User: What surface does the binder cover on this thioredoxin domain-containing protein from Ignicoccus?

Target: MITSYEEFEEKIKEGVSVVVFTAEWVPASKRLVEKLVEYLENFKVKVIEVDVAMAPRVMSEERVFIIPTVKVYLNGKVVITQEDTTGNVAVDAEHLRRALKEVMKRKGVPLR

Starting minibinder, 77 residues: SREQREEIERLYREIEELAKILVRKNGKYKESVRHIRKAVERLKRGGTVDKDIIMLARAMKRWLVKNVKIEEALENQ

Predicted complex (target, then binder):
Amino acid sequence: MITSYEEFEEKIKEGVSVVVFTAEWVPASKRLVEKLVEYLENFKVKVIEVDVAMAPRVMSEERVFIIPTVKVYLNGKVVITQEDTTGNVAVDAEHLRRALKEVMKRKGVPLR
Amino acid sequence: SREQREEIERLYREIEELAKILVRKNGKYKESVRHIRKAVERLKRGGTVDKDIIMLARAMKRWLVKNVKIEEALENQ
Repeated sequence: MITSYEEFEEKIKEGVSVVVFTAEWVPASKRLVEKLVEYLENFKVKVIEVDVAMAPRVMSEERVFIIPTVKVYLNGKVVITQEDTTGNVAVDAEHLRRALKEVMKRKGVPLR
Repeated sequence: SREQREEIERLYREIEELAKILVRKNGKYKESVRHIRKAVERLKRGGTVDKDIIMLARAMKRWLVKNVKIEEALENQ
């Protein structure tokens, strides 16, 4: 589990990283991580969980105010932020998957 | 700072009082309250107080206050 901003920066530095900001008092945020691992298993992406209770500095530095928030990083730079989740993890994961495909297609970044 | 330490200690006390109330009102919150208590325990053990820790404690308190208010509203129906 990520506990420092330095560890977070190293994990998102290269490639495509799908980061889910979670909290233990928001159970759906934990389920969203599992659903994204499932829905993105065939893509060359890293699914990374940041629990805000364990890494509040990451939450602060990345300006996350809503849980869950999903941020997608391409080589360390944020390219997608999803804050408008429905709470239905299957729907939310599918929305993120579609956004990921669209954005990476425009940027010429292969996901397989 | 002394002000930050006083605030965080007050927040920890408020969080525990709210957690007790919430679980008493509805047992479905036992899992979330357990997680909140564990988070507070970790923060206390770490011994540091800064803006990020205070912000997290405030977030937990807000979550608890919100749910206590929801349960109070349901009791009045």

Reply: The site is a patch of loops and helical segments with both hydrophobic and charged side chains. Every structure and binding outcome here is computed, and none is measured. Each candidate is compared with the reference, the best design so far.

User: What does mutating the binder's tryptophan 63 to tyrosine, in helix 3, do?

Reply: The modelled interface improves greatly, making this the reference. The starting binder cannot be placed reliably, whereas Tyr63 lies against the target's Trp25 and Val26 and hydrogen bonds to the Trp25 backbone. The smaller ring probably fits this loop better.

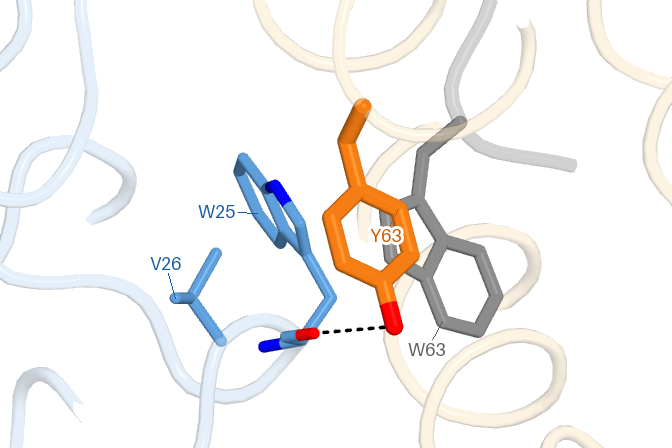
Tryptophan 63 to tyrosine beside target Trp25 and Val26, with the old side chain gray, the new one orange and target residues blue. Dashes in these pictures mark polar contacts in a single prediction; the text counts only contacts that most of the models share.

User: And methionine 55 to isoleucine, on the same helix?

Reply: The predicted effect is negative. Ile55 keeps the target's Ser60 and Phe65 but trades Arg63 for Met59, and binder His35 loses target Trp25. Methionine's flexible reach may suit this spot better.

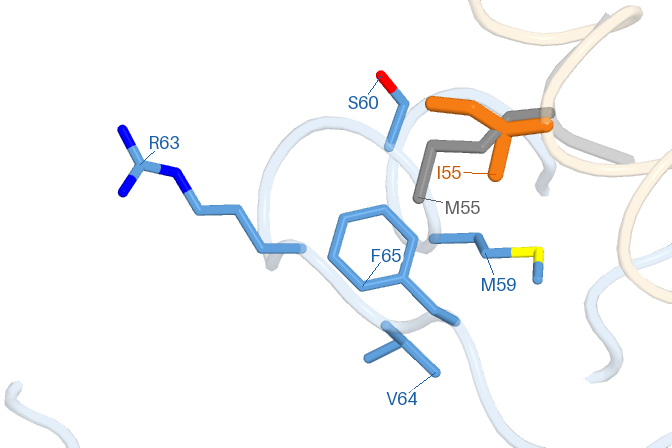
Methionine 55 to isoleucine with target Met59, Ser60, Arg63, Val64 and Phe65.

User: How about isoleucine 36 to leucine and alanine 39 to histidine in helix 2, plus aspartate 52 to asparagine in helix 3?

Reply: That is predicted to be strongly deleterious, leaving no reliable placement. In the reference, Ile36 contacts target Trp25, Ala39 grazes it, and Asp52 forms a salt bridge with target Arg57. Any of the mutations could be responsible.

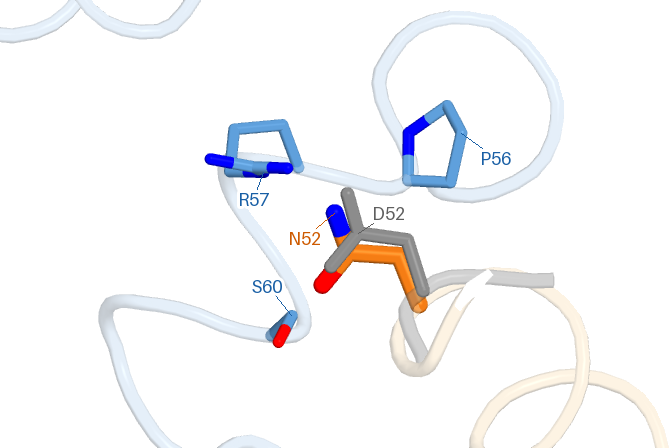
Aspartate 52 to asparagine, overlaid on the earlier pose, with target Pro56, Arg57 and Ser60.

User: What of arginine 42 to lysine in helix 2 with methionine 60 to phenylalanine in helix 3?

Reply: The modelled interface deteriorates sharply. Lys42 loses arginine's faint contact with target Met54. Phe60 still meets target Trp25, but binder His35 and Leu56 lose it. The bulkier ring may crowd them, though neither mutation is isolated.

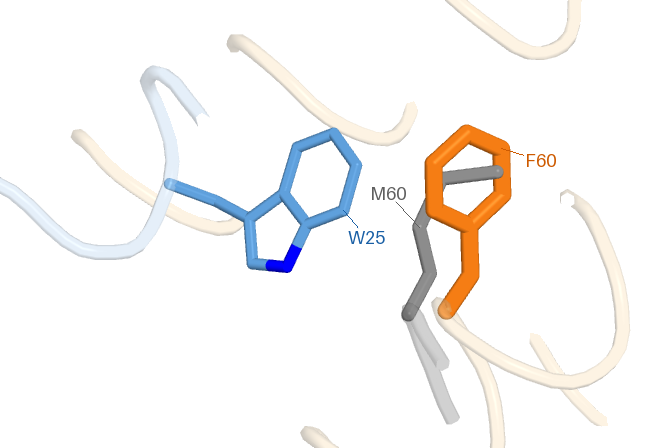
Methionine 60 to phenylalanine beside target Trp25.

User: Does leucine 56 to isoleucine, in helix 3, matter?

Reply: Yes, it is inferior by the score. Leu56 reaches the target's Trp25, Val52 and Ala53, while Ile56 meets only Pro56. Branching near the backbone seems to fit this hydrophobic patch poorly.

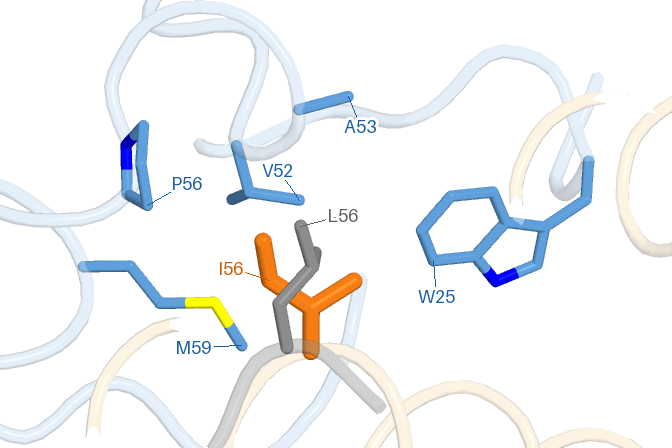
Leucine 56 to isoleucine with target Trp25, Val52, Ala53, Pro56 and Met59.

User: And aspartate 50 to leucine with aspartate 52 to glutamate, both in helix 3?

Reply: The predicted effect is strongly positive, and this becomes the reference. Position 50 has no lasting target contact either way. Glu52 stays against the target's Pro56 and Arg57 but loses the salt bridge and a hydrogen bond to Ser60. Binder Leu56 shifts from target Trp25 to Met59. These contacts do not explain the gain.

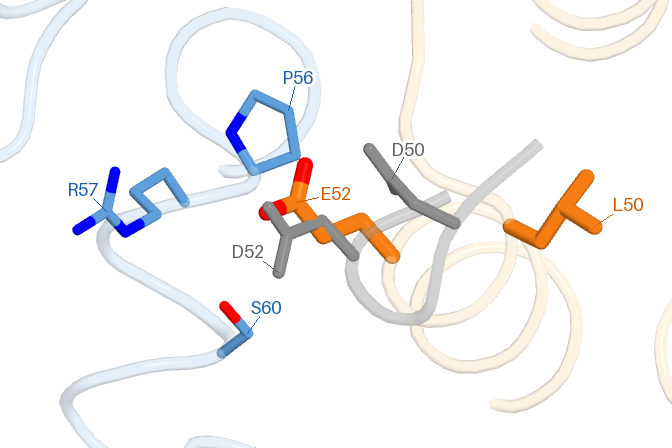
Aspartate 52 to glutamate and aspartate 50 to leucine, with target Pro56, Arg57 and Ser60.

User: What happens with tyrosine 63 to threonine?

Reply: It is far inferior by the score. Thr63 still touches target Trp25 and Val26, but both it and binder Ser32 lose their hydrogen bonds to the Trp25 backbone. Threonine is probably too short to replace the ring.

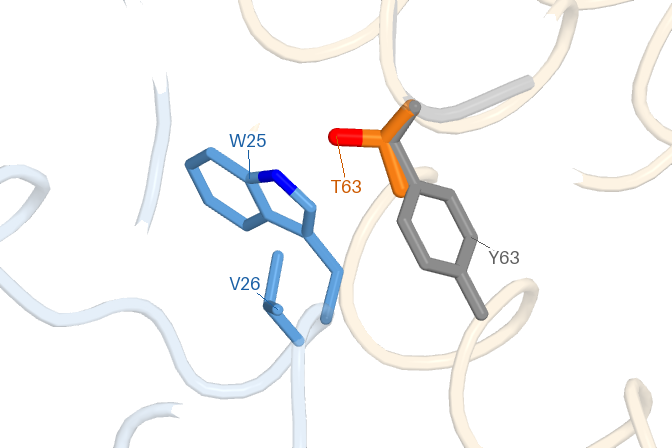
Tyrosine 63 to threonine with target Trp25 and Val26.

User: And methionine 55 to phenylalanine with tyrosine 63 to lysine?

Reply: The modelled interface deteriorates badly, and the binder's position becomes uncertain. A rigid ring replaces the methionine lying against target Met59, Ser60 and Phe65, and a charged chain replaces the ring at target Trp25. Either could be disruptive.

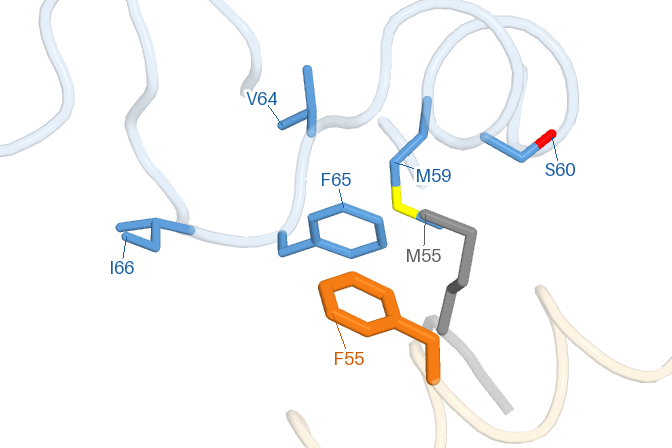
Methionine 55 to phenylalanine with target Met59, Ser60, Val64, Phe65 and Ile66.

User: What about histidine 35 to glutamate, in helix 2?

Reply: It is predicted to be neutral, so the reference stays. Glu35 keeps histidine's contacts with target Glu24 and Trp25. Its like charge near Glu24 may be offset by a new salt bridge between binder Glu52 and target Arg57.

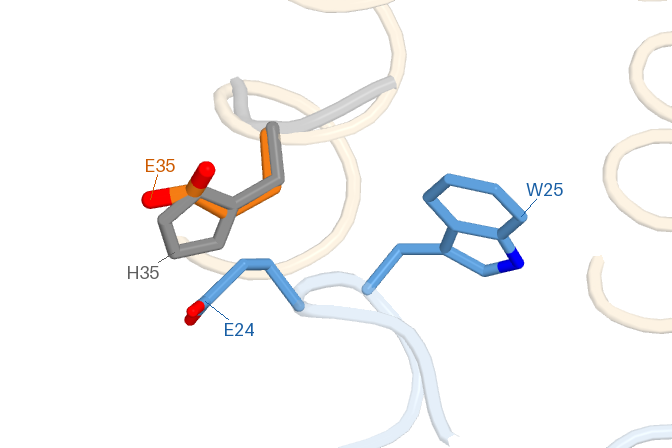
Histidine 35 to glutamate with target Glu24 and Trp25.

User: How do glutamate 6 to arginine and glutamate 17 to arginine, in helix 1, fare with alanine 39 to leucine?

Reply: The predicted effect is strongly negative, with no dependable binding arrangement. Neither glutamate has a lasting target contact in the reference, and Ala39 only brushes target Trp25, so the contacts leave the cause open.

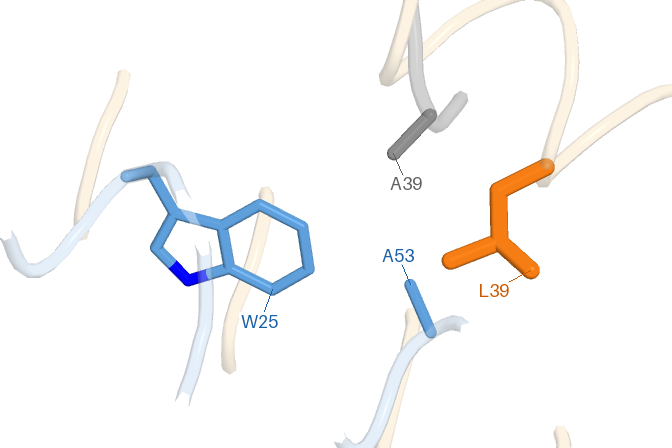
Alanine 39 to leucine with target Trp25 and Ala53.

User: And glycine 27 to proline and glutamate 31 to lysine in helix 2, with isoleucine 53 to valine in helix 3?

Reply: The modelled interface is essentially unchanged, and the reference stays. None of these positions consistently touches the target before or after, which may explain the tolerance.

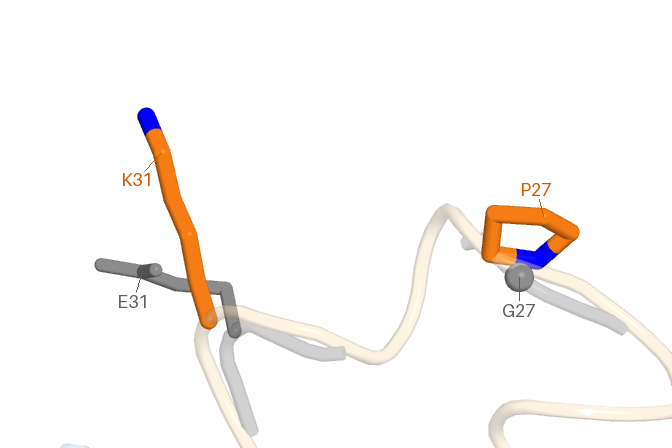
Glycine 27 to proline and glutamate 31 to lysine, with no target residue near enough to draw.

User: What about reverting glutamate 52 to aspartate?

Reply: The predicted effect is neutral, and Glu52 stays, although Asp52 restores the salt bridge to target Arg57 and the hydrogen bond to Ser60. Either acid evidently serves, which points to binder Leu50 for the earlier gain, perhaps through an effect on the binder's own fold.

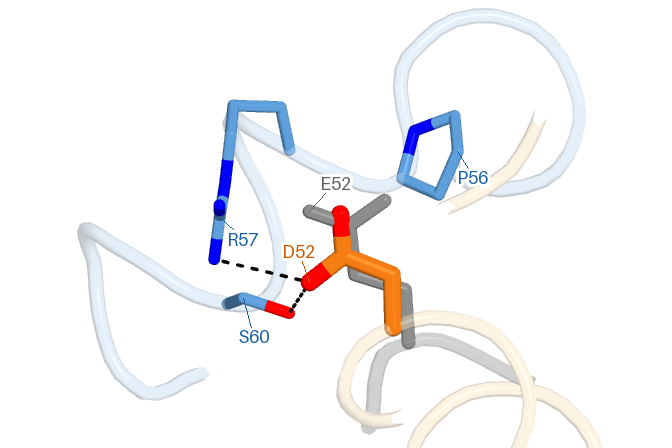
Glutamate 52 to aspartate with target Pro56, Arg57 and Ser60.

User: And glutamate 52 to alanine, leucine 56 to methionine and arginine 62 to leucine, all in helix 3?

Reply: This candidate is much inferior by the score. Ala52 loses target Arg57, Met56 adds target Trp25 and Pro56, and Leu62 skims target Phe65 but no longer Ile66. Removing the acid beside Arg57 is a plausible cause, but it is not isolated.

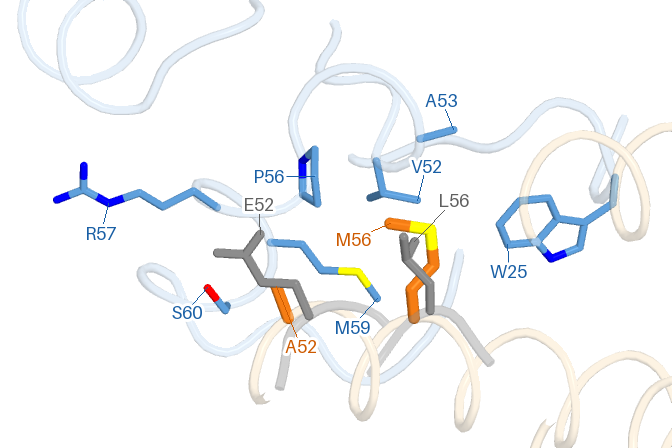
Leucine 56 to methionine and glutamate 52 to alanine, with target Trp25, Val52, Ala53, Pro56, Arg57, Met59 and Ser60.

User: What about just glutamate 6 to arginine with alanine 39 to leucine?

Reply: The pair is predicted to be highly deleterious, again without a trustworthy placement. Binder Arg17 is therefore not needed for that loss, but the charge reversal away from the interface and the added bulk beside target Trp25 remain entangled.

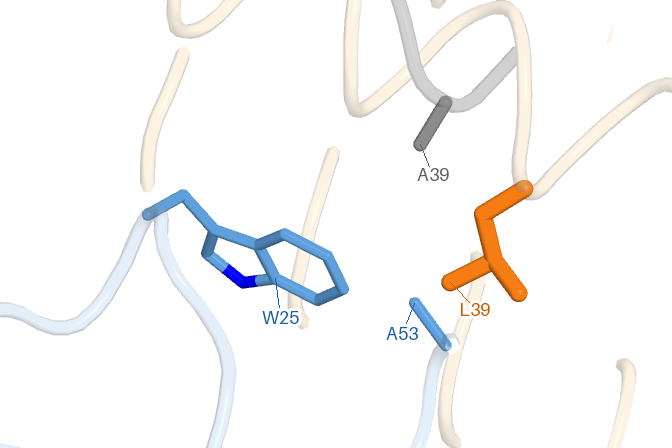
Alanine 39 to leucine near target Trp25 and Ala53.

User: And methionine 55 to leucine with leucine 56 to arginine?

Reply: The modelled interface deteriorates severely, and the binder finds no settled position. Leu56 normally meets the target's Val52, Ala53 and Met59, where a charge would probably be costly. Shortening residue 55 may also contribute.

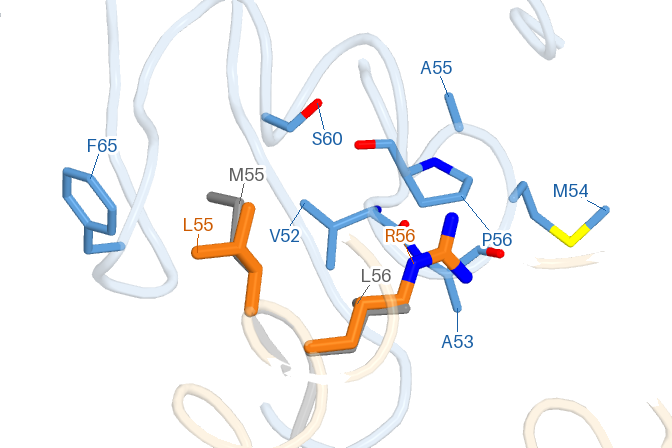
Leucine 56 to arginine and methionine 55 to leucine, overlaid on the earlier pose, with target Val52 through Pro56, Ser60 and Phe65.

User: What of alanine 59 to asparagine, in helix 3, with tyrosine 63 to phenylalanine?

Reply: They are level with the reference by the score, so it stands. Phe63 keeps the contacts with target Trp25 and Val26 but lacks the hydroxyl for the backbone hydrogen bond. Asn59 replaces alanine's glancing contacts with a hydrogen bond to target Trp25 and packing against Ile67, possibly compensating.

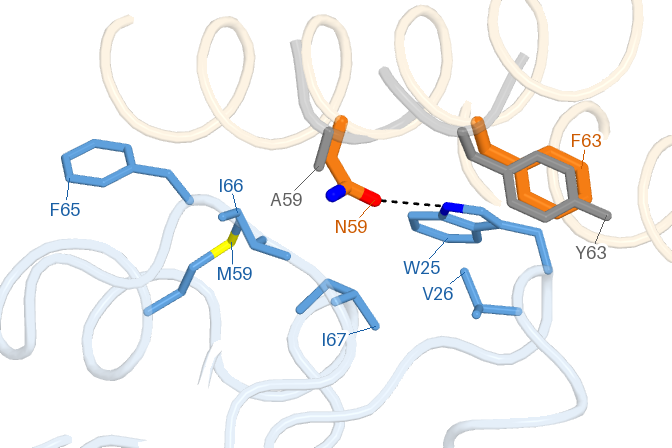
Alanine 59 to asparagine and tyrosine 63 to phenylalanine, with target Trp25, Val26, Met59, Phe65, Ile66 and Ile67.

User: And alanine 39 to glutamate?

Reply: That is predicted to be neutral and is not kept. Glu39 extends to target Ala53 as well as Trp25 but only grazes them, so there seems to be room for a longer side chain.

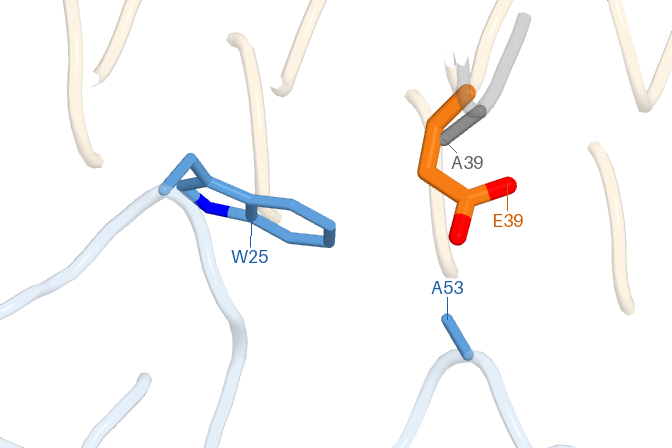
Alanine 39 to glutamate with target Trp25 and Ala53.

User: How about glutamate 31 to lysine, alanine 39 to leucine and isoleucine 53 to valine?

Reply: This is predicted to be beneficial and becomes the reference. Leu39 rests against target Trp25 and Ala53, where alanine only brushed Trp25. Lys31 and Val53 make no lasting contact and were neutral alongside Pro27, so leucine is the likely contributor. That also casts suspicion on binder Arg6 in the earlier losses.

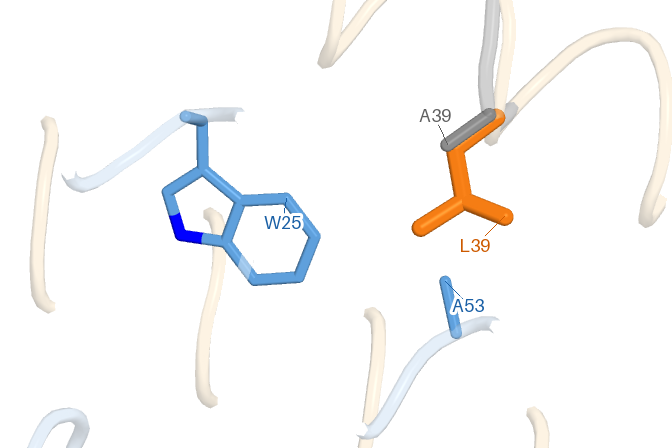
Alanine 39 to leucine, drawn with target Trp25 and Ala53.

User: Which design is best overall?

Reply: That one, far superior to the start by the score, with a confidently predicted interface. It carries forward Lys31, Leu39, Leu50, Glu52, Val53 and Tyr63.

Final binder: SREQREEIERLYREIEELAKILVRKNGKYKKSVRHIRKLVERLKRGGTVLKEVIMLARAMKRYLVKNVKIEEALENQ

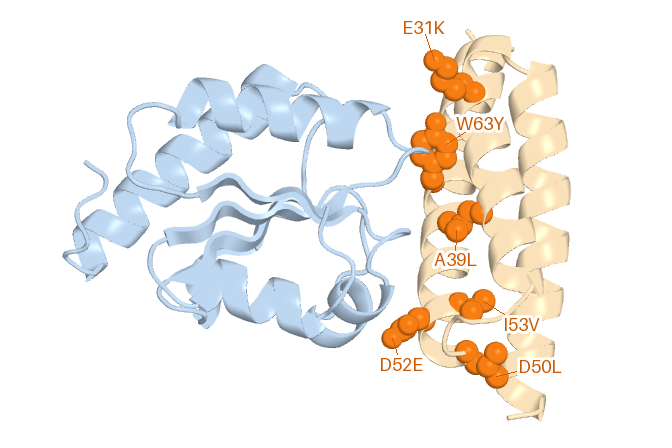
The final complex, with the target pale blue, the binder pale orange and side chains that differ from the start as orange spheres.

User: What does this target want from a binder?

Reply: The predictions favor surrounding target Trp25 with the binder's Ser32, His35, Ile36, Leu39, Met60 and Tyr63, with Ser32 and Tyr63 hydrogen bonding to its backbone. Position 63 prefers a single aromatic ring to tryptophan or threonine.

They also favor flexible Met55 against target Met59, Ser60 and Phe65, Leu56 against target Val52 and Met59, and an acid at 52 near target Arg57. Binder Arg42 hydrogen bonds to the backbone of target Ala53, and Leu50 appears to help indirectly.

The predictions argue against isoleucine at binder positions 55 and 56. With less certainty, since these come only in combinations, they also disfavor phenylalanine at 55 or 60, a positive charge at 6, 56 or 63, and removing the acid at 52.